Student: The target is a SpoIIAA family protein from Reinekea: MSQAEGAMSDVTVVVLPPRFDFQHHVVFTASYENFIANPTSSTLQLNFAQVTYLDTSALGMLMLLAKKNSASNASAGLVIVGAFGSCREMLEIANMSSYFDIR

The starting nanobody, numbered sequentially along the chain, is: EVQLVESGGGLVQPGGSLRLSCAASGFILDFFLIAWFRQAPGKEREGVSGIRPGGGSTYYADSVKGRFTISSDNAKNTVYLQMNSLRPEDTAVYYCARGVGRRDLWSSPEYYSYWGKGTLVTVSS

Here is the predicted structure of the unmutated complex.
């Protein structure tokens, strides 16, 4: 069963840094790339609980993830959790709910 | 605002056909799991068919496999359920839902956060 390494909800989690911007594009891509190529769970969860800043470059990086995932044969569910304050508002204004289940 | 609106339900004779539509707004189909559920009087809601349009994956309950076909039209942001060879036991309210998960989780209602109001299908002579 569990491809999420003993996870109770079949989820793979990526925790995002306090400042999520273009400087993180390499690390962010590396954090999900193997997962979308061969998903080990039904859901990839992006944890925004520590994120206090994100910009338009970060939105583009999120959209790229969503597009790469949807094009894969085994595409998984994409979830955003923990977003708050102005970061939450920015995600909503940019219509990121069109691509992610924002909880 | 995420919305799912079902249509196409009605009264049909056994052996007949119906096509259900689920018009989606507020999101792009390709990025989500969409499923049809049904609930007959006195019974629990059960998964009928699911689709992940971005990956082209489709899922069916054993009871409908070979008779029902799920599809999507991304241009219209709409999911369809073609129901052929209908039987009296197919009588139910059919709901469209959006959720996450892709394997044996597709048929579990608890993984779906958005639901339509349903469309009634009655199969009776």
């Amino acid at each position: 069963m569990s491809q999420a390494e003993g996870a109770m909800s079949d989820v793979t989690v990526v925790v995002l840094p306090p400042r999520f911007d273009f400087q993180h594009h390499v690390v962010f891509t590396a954090s999900y790339e193997n997962f979308i190529a061969n998903p080990t769970s039904s859901t990839l969860q992006l944890n925004f609980a520590q994120v206090t800043y994100l910009d338009t470059s970060a939105l583009g990086m999120l959209m790229l993830l969503a597009k790469k995932n949807s094009a894969s044969n085994a595409s998984a569910g994409l979830v955003i959790v923990g977003a708050f304050g102005s970061c939450r508002e920015m995600l909503e204004i940019a219509n990121m709910s069109s691509y992610f289940d924002i909880r | 605002e995420v919305q799912l609106v079902e249509s196409g339900g009605g009264l049909v004779q056994p052996g007949g056909s119906l096509r259900l539509s689920c018009a989606a707004s507020g999101f792009i189909l390709d990025f989500f799991l969409i499923a049809w559920f049904r609930q007959a009087p006195g019974k629990e809601r059960e998964g009928v068919s699911g689709i992940r349009p971005g990956g082209g994956s489709t899922y069916y309950a054993d009871s409908v496999k070979g008779r029902f076909t799920i599809s999507s039209d991304n241009a219209k942001n709409t999911v369809y359920l073609q129901m052929n060879s209908l039987r009296p036991e197919d009588t139910a309210v059919y709901y469209c839902a959006r959720g996450v998960g892709r394997r044996d989780l597709w048929s579990s209602p608890e993984y779906y956060s958005y639901w339509g109001k349903g469309t009634l299908v009655t199969v009776s002579s």

All structures and outcomes here are computed predictions, untested by experiment.

For the first trial, how does Gly55Ala in the binder affect affinity?

Tutor: It has no discernible effect on predicted affinity. The starting design has no reliable pose, and the new alanine in CDR2 only grazes target Ser70, Ser72, Asn73 and Ser75. We keep the starting design.

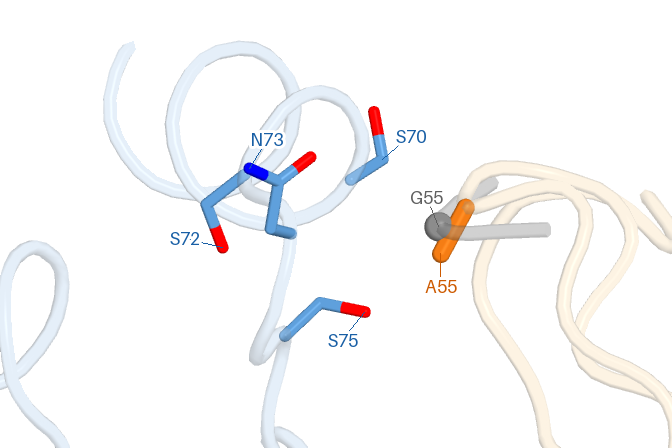
Gly55Ala near target Ser70, Ser72, Asn73 and Ser75, with old side chains gray, new ones orange and target residues blue throughout the close-ups. Here and below, any dashes link polar atoms that lie close in one sampled model; only those that persist from model to model count as bonds in the text.

Student: What happens to binding with Gly55Ala+Leu105Asn?

Tutor: Predicted binding increases greatly, and a defined pose emerges. Binder Ala55 makes a backbone hydrogen bond with target Ser70, while Asn105 in CDR3 hydrogen-bonds to target Ser42. Since Ala55 alone did little, the asparagine seems decisive, at least alongside it: its amide can pair with a loop serine as leucine's side chain cannot. This becomes the best design so far.

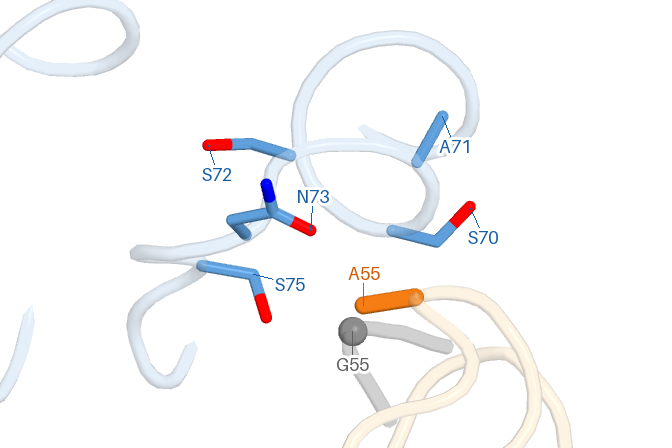
Gly55Ala beside target Ser70, Ala71, Ser72, Asn73 and Ser75.

Student: What is the effect of Phe31Tyr+Arg98Leu?

Tutor: Negative, and strongly so in the prediction. Binder Phe31 in CDR1 lay against target Ala66, Lys67, Ser70 and Tyr99, and binder Arg98 in CDR3 formed a salt bridge with target Asp101. The variant has no dependable pose. Leucine cannot replace that charge pair, a plausible cause, though the mutations are not tested separately. Neither is kept.

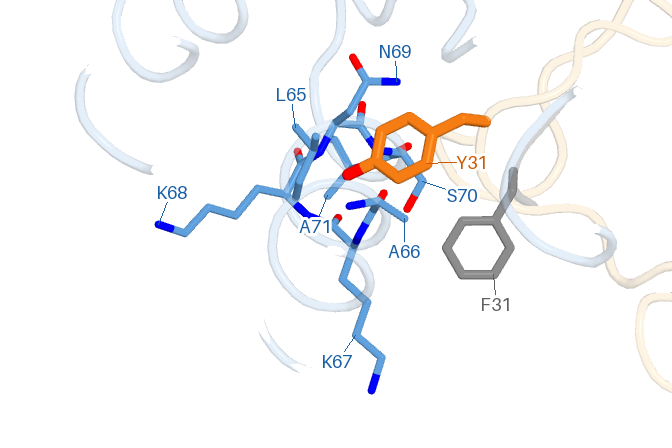
Phe31Tyr, laid onto the earlier pose, near target Ala66, Lys67 and Ser70.

Student: Is Gly101Tyr a downgrade from the best design so far?

Tutor: Yes, a large predicted downgrade. Binder Gly101 in CDR3 only brushed target Ser42 and Ser75, yet with tyrosine the pose becomes uncertain. The loop may need glycine's flexibility, or there may be no room for a ring. Glycine stays.

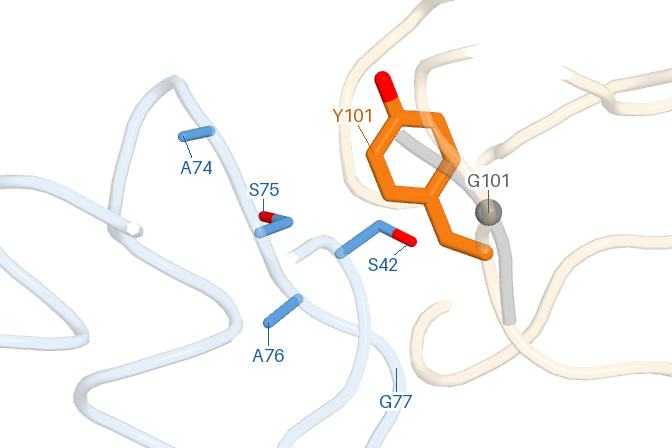
Gly101Tyr near target Ser42, Ser75 and Gly77.

Student: What does Gly54Ala+Val100Phe do to binding?

Tutor: It weakens predicted binding sharply. Binder Gly54 lightly touched target Ser70 and Ala71. Binder Val100 rested on the target's strand residues Thr43 and Gly77, with a backbone hydrogen bond to the latter. No clear pose survives. Both mutations add bulk, but this trial cannot say which is responsible, and both are dropped.

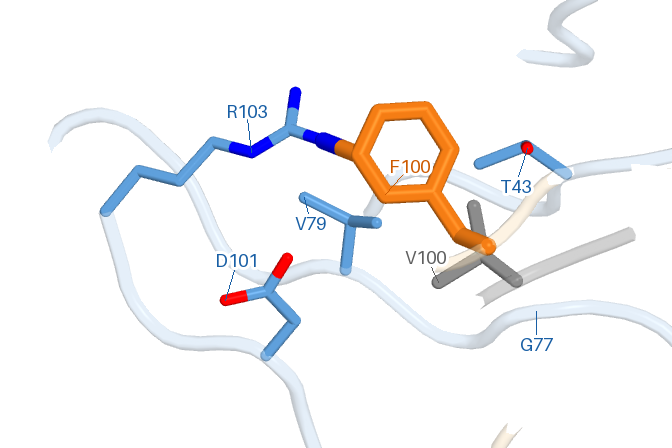
Val100Phe near target Thr43, Gly77 and Val79.

Student: How would you characterise the outcome of Ala55Gln+Arg102Asn?

Tutor: Badly impaired binding, as modelled, with no settled pose. Binder Ala55 had its backbone bond to target Ser70, while Arg102 in CDR3 hydrogen-bonded to the backbone of target Pro39 and Ser41 and lay against them and Ser42. Glutamine might crowd the first site, or asparagine might fall short at the second. Neither carries forward.

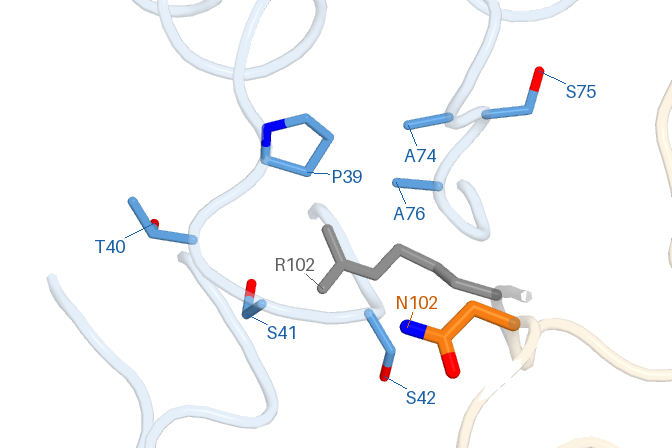
Arg102Asn near target Pro39, Ser41 and Ser42.

Student: Evaluate the effect of Pro53Val+Gly54Ala on affinity.

Tutor: Predicted affinity decreases steeply, and the pose is no longer reliable. Binder Pro53 had no consistent target contact and Gly54 only skimmed target Ser70 and Ala71, so lost contacts explain little. Proline and glycine both shape turns, and replacing them may distort CDR2. We keep both original residues.

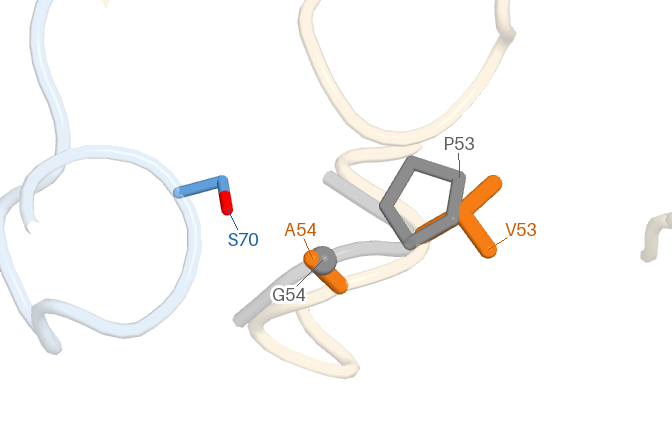
Pro53Val and Gly54Ala near target Ser70.

Student: If we introduce Arg52Thr+Arg102His, what happens to binding?

Tutor: Predicted binding decreases a great deal. Binder Arg52 in CDR2 hydrogen-bonded to target Ser75, including its backbone, whereas threonine merely rests against it. Binder His102 keeps contact with target Ser42 but loses the bonds to Pro39 and Ser41. Nearby, binder Val100 shifts from target Gly77 toward Val79 and Asp101, and binder Tyr111 stops packing on target Ser42. The shorter side chains apparently miss the loop hydrogen bonds, and the pair is discarded.

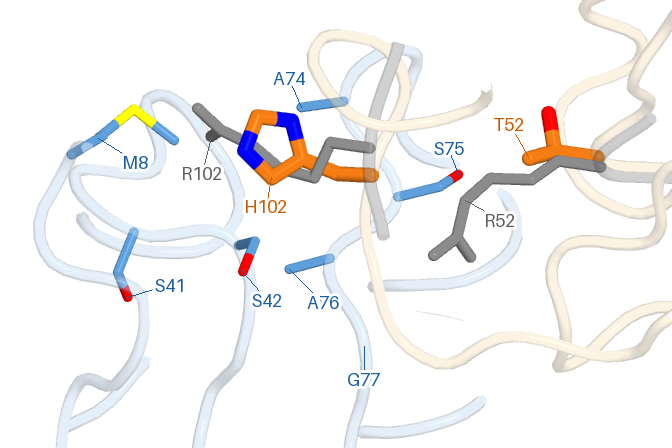
Arg52Thr and Arg102His near target Ser41, Ser42 and Ser75.

Student: And the effect of Ser113Asn?

Tutor: Positive, by the prediction. Binder Ser113 in CDR3 made only glancing contact with target Arg103, while asparagine hydrogen-bonds to target Asp101. The longer amide probably reaches a carboxylate that serine could not. Asn113 joins the best design so far.

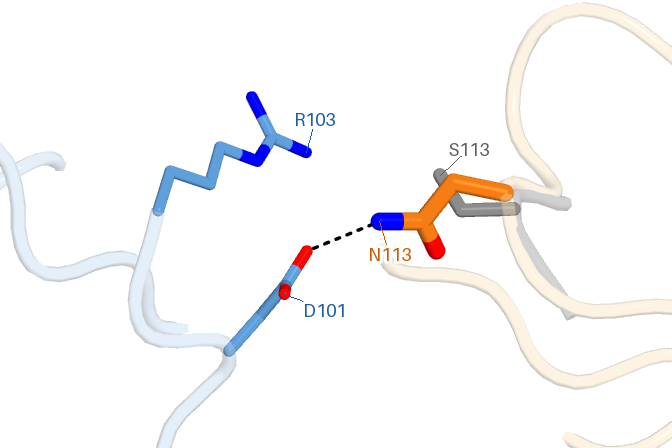
Ser113Asn near target Asp101 and Arg103.

Student: Should Ile28Ala+Phe32Pro count as a downgrade?

Tutor: Yes, a severe one in the prediction, leaving no trustworthy pose. In CDR1, binder Ile28 packed against target Ser98 and Tyr99 and made a backbone bond to Ser98. Binder Phe32 covered the target stretch from Ser98 to Asp101. The mutations remove much nonpolar surface, and proline could also bend the loop. Neither is retained.

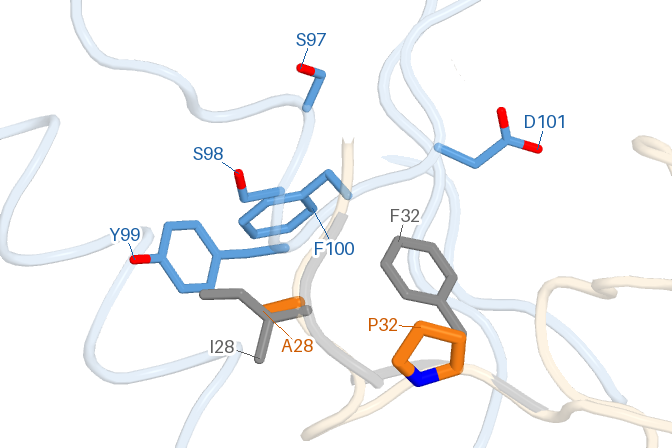
Ile28Ala and Phe32Pro, laid onto the earlier pose, near target Ser98, Tyr99, Phe100 and Asp101.

Student: What does Val100Phe+Tyr114His do to binding?

Tutor: It strengthens predicted binding. Binder Val100 sat against target Thr43, Gly77 and Asp101, with a backbone bond to Gly77. Phenylalanine instead reaches target Ala7 and forms a backbone hydrogen bond to Thr43, and binder Arg52 gains a bond to the backbone of target Ala76. Binder position 114 hardly touches target Asp101 before or after. The contacts point toward Phe100, without isolating it, and its tolerance here casts suspicion on Gly54Ala in the earlier pairing. Both mutations carry forward.

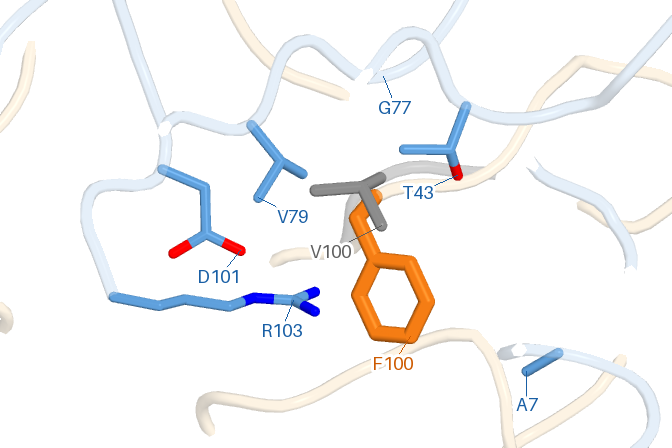
Val100Phe near target Ala7, Thr43 and Gly77.

Student: Characterise the binding outcome of Arg102Ile.

Tutor: Heavily impaired binding is predicted. In the best design so far, binder Arg102 lies against target Pro39, Ser42 and Ala76. Isoleucine keeps the last two but misses Pro39, and binder Arg52 loses its bond to target Ala76. A branched, nonpolar side chain may suit these largely polar loops poorly. The mutation is dropped.

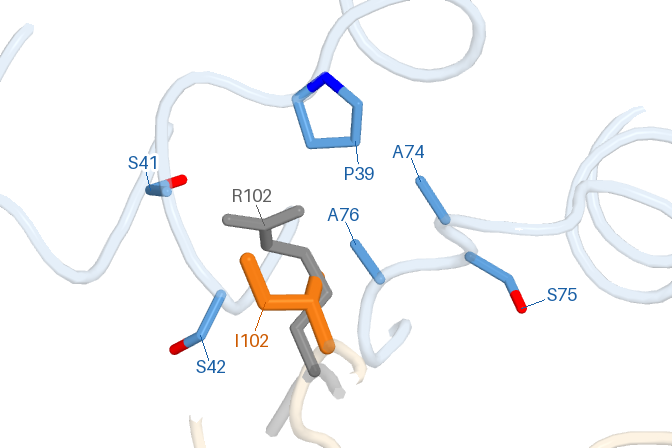
Arg102Ile near target Pro39, Ser42 and Ala76.

Student: How does Phe100Val+Leu at 105, that is Phe100Val+Asn105Leu, affect affinity?

Tutor: Predicted affinity decreases substantially. Both are reversions. Binder Val100 returns to its former contacts, giving up target Ala7 and the bond to Thr43. Binder Leu105 only skims target Asp10 and Ser42, without asparagine's hydrogen bond. Binder Phe27 also loses its packing on target Ser98, and binder Arg52 loses packing on target Ser75 and its bond to Ala76. The cost cannot be divided between the two, so Phe100 and Asn105 both stay.

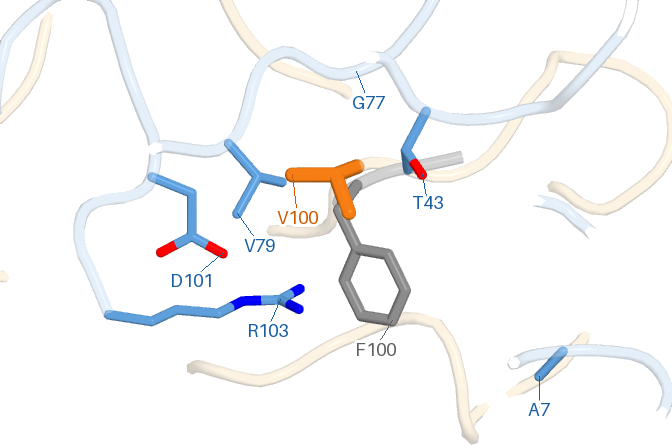
Phe100Val near target Ala7, Thr43 and Gly77.

Student: What happens to binding with Phe32Val+Ala55Gly?

Tutor: Predicted binding falls a long way, and no convincing pose remains. Binder Phe32 spanned target Ser98, Tyr99, Phe100 and Asp101, which is probably too much surface for valine. Glycine could still make binder Ala55's backbone bond to target Ser70, but may loosen the turn. Either could contribute, and neither is kept.

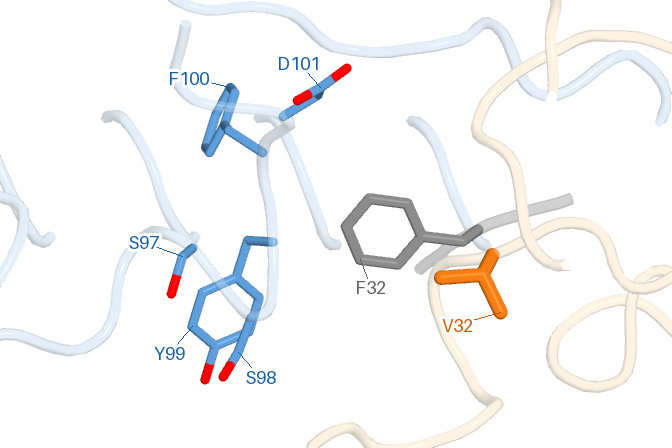
Phe32Val near target Ser98, Tyr99, Phe100 and Asp101.

Student: What is the effect of Phe31Tyr+Arg102Ser?

Tutor: Positive, as computed. Binder Tyr31 keeps phenylalanine's packing on target Ala66, Ser70 and Tyr99, though not Lys67. Binder Ser102 gives up arginine's contacts with target Pro39 and Ala76 but hydrogen-bonds to Ser42 and sits against it. Binder Asn105 also gains a bond to target Asp10.

The gain belongs to the pair, but it suggests that position 102 can do without length if it places a hydrogen bond well, which histidine and isoleucine did not. It also makes Arg98Leu the likelier culprit in the earlier Phe31Tyr trial. This is now the best design so far.

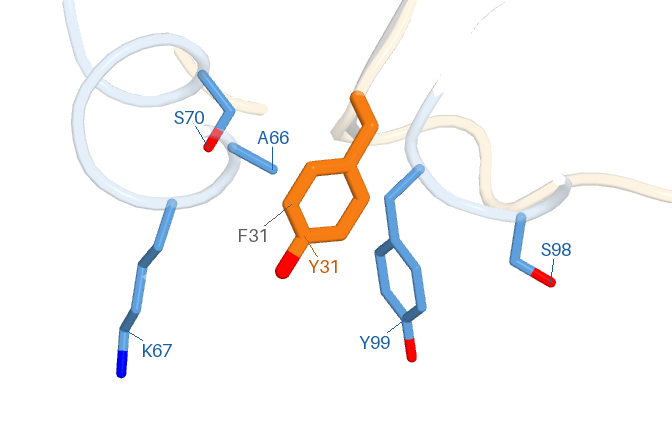
Phe31Tyr near target Ala66, Lys67, Ser70 and Tyr99.

Student: Is Tyr111Arg a downgrade?

Tutor: Yes, a large predicted downgrade. Binder Tyr111 in CDR3 both packed against target Asp10 and hydrogen-bonded to it. Arginine might seem a natural partner for aspartate, but it only grazes target Ser42. Elsewhere, binder Arg52 gains bonds to the backbone of target Ser72 and Asn73, and binder Phe100 meets target Gly77. However, binder Phe32, Ser57 and Phe100 lose their respective contacts with target Phe100, Asn73 and Thr43. Tyrosine seems to help hold the pose, and it stays.

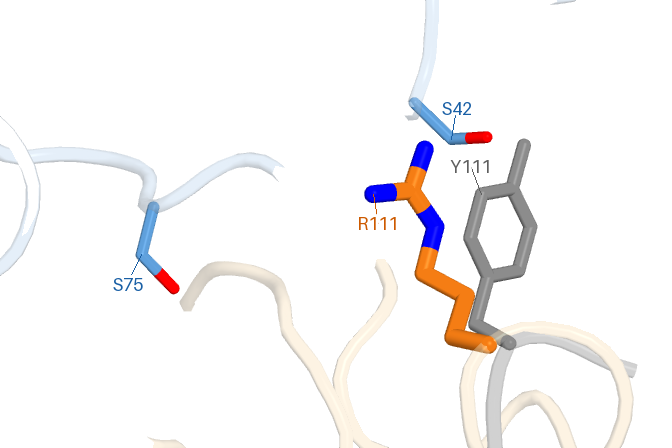
Tyr111Arg, with the old binder laid onto the new pose, near target Ser42 and Ser75.

Student: What does Phe32Lys+Phe100Tyr do to binding?

Tutor: It weakens predicted binding drastically, leaving the pose unresolved. Lysine puts a charge where binder Phe32 covered target Ser98 through Asp101, including two aromatic residues. Tyrosine could in principle preserve binder Phe100's backbone bond to target Thr43, so I suspect the lysine more, without proof. Both are set aside.

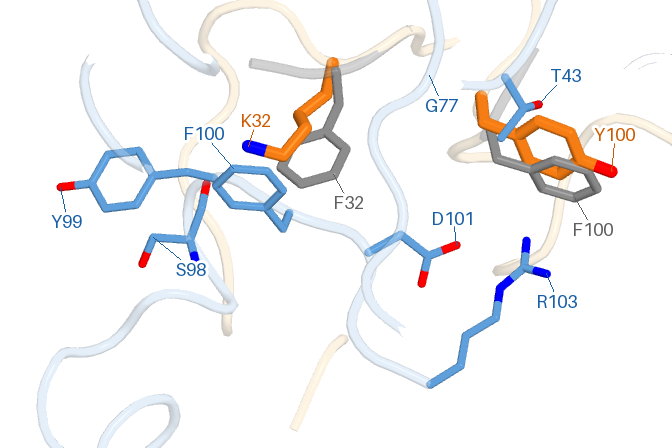
Phe32Lys and Phe100Tyr, laid onto the earlier pose, near target Thr43, Gly77, Tyr99 and Phe100.

Student: How would you characterise the outcome of Tyr111Phe?

Tutor: Greatly impaired binding, according to the prediction. The binder's ring still lies against target Asp10, but the hydrogen bond is gone. Only the hydroxyl differs, so that bond probably matters a lot, consistent with arginine also failing to make it. Tyr111 remains.

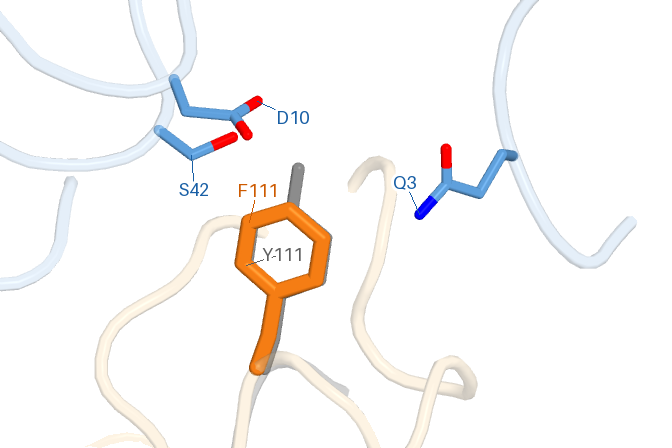
Tyr111Phe near target Gln3, Asp10 and Ser42.

Student: Evaluate the effect of Arg52Phe+Gly54Ala on affinity.

Tutor: Predicted affinity decreases sharply, with no reliable pose. Binder Arg52 packed against target Ser75 and hydrogen-bonded to it, a bond phenylalanine's ring cannot supply. Gly54Ala again adds a methyl close to target Ser70 and Ala71. The effects cannot be separated, and neither mutation is kept.

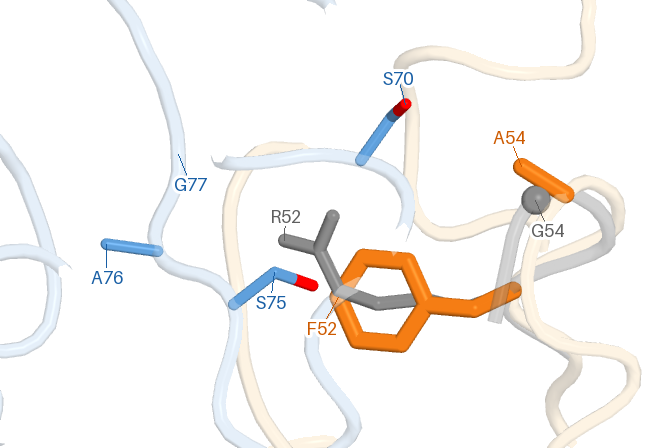
Arg52Phe and Gly54Ala, laid onto the earlier pose, near target Ser70 and Ser75.

Student: Which design comes out best overall?

Tutor: The one carrying Phe31Tyr+Gly55Ala+Val100Phe+Arg102Ser+Leu105Asn+Ser113Asn+Tyr114His. It is predicted to bind far better than the start, with a confidently modelled interface.

Its sequence is: EVQLVESGGGLVQPGGSLRLSCAASGFILDYFLIAWFRQAPGKEREGVSGIRPGAGSTYYADSVKGRFTISSDNAKNTVYLQMNSLRPEDTAVYYCARGFGSRDNWSSPEYYNHWGKGTLVTVSS

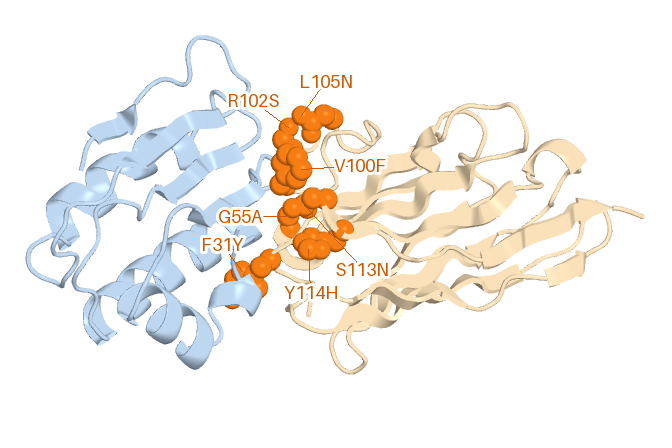
The whole final complex, with the target pale blue, the binder pale orange and side chains that differ from the start as orange spheres.

Student: What does this target want from a binder?

Tutor: The predictions favor nonpolar and aromatic CDR1 side chains, at binder positions 27, 28, 31 and 32, over the mostly helical patch around target Ser98 and Tyr99. Beside it, target Asp101 takes a salt bridge from binder Arg98 and a hydrogen bond from Asn113.

On the target's loops, they favor well-placed polar groups: binder Arg52 for target Ser75, Ser57 for Asn73, Ser102 and Asn105 for Ser42, and Asn105 and Tyr111 for Asp10. Backbone hydrogen bonds link binder Ile28, Ala55, Phe100 and Gly101 to target Ser98, Ser70, Thr43 and Gly77, respectively.

Single mutations argue against tyrosine at binder position 101, isoleucine at 102, and losing the tyrosine hydroxyl at 111. More tentatively, because these changes came only in pairs, the predictions favor keeping binder Phe32, Arg52, Gly54 and Arg98, and avoiding a large side chain at 55.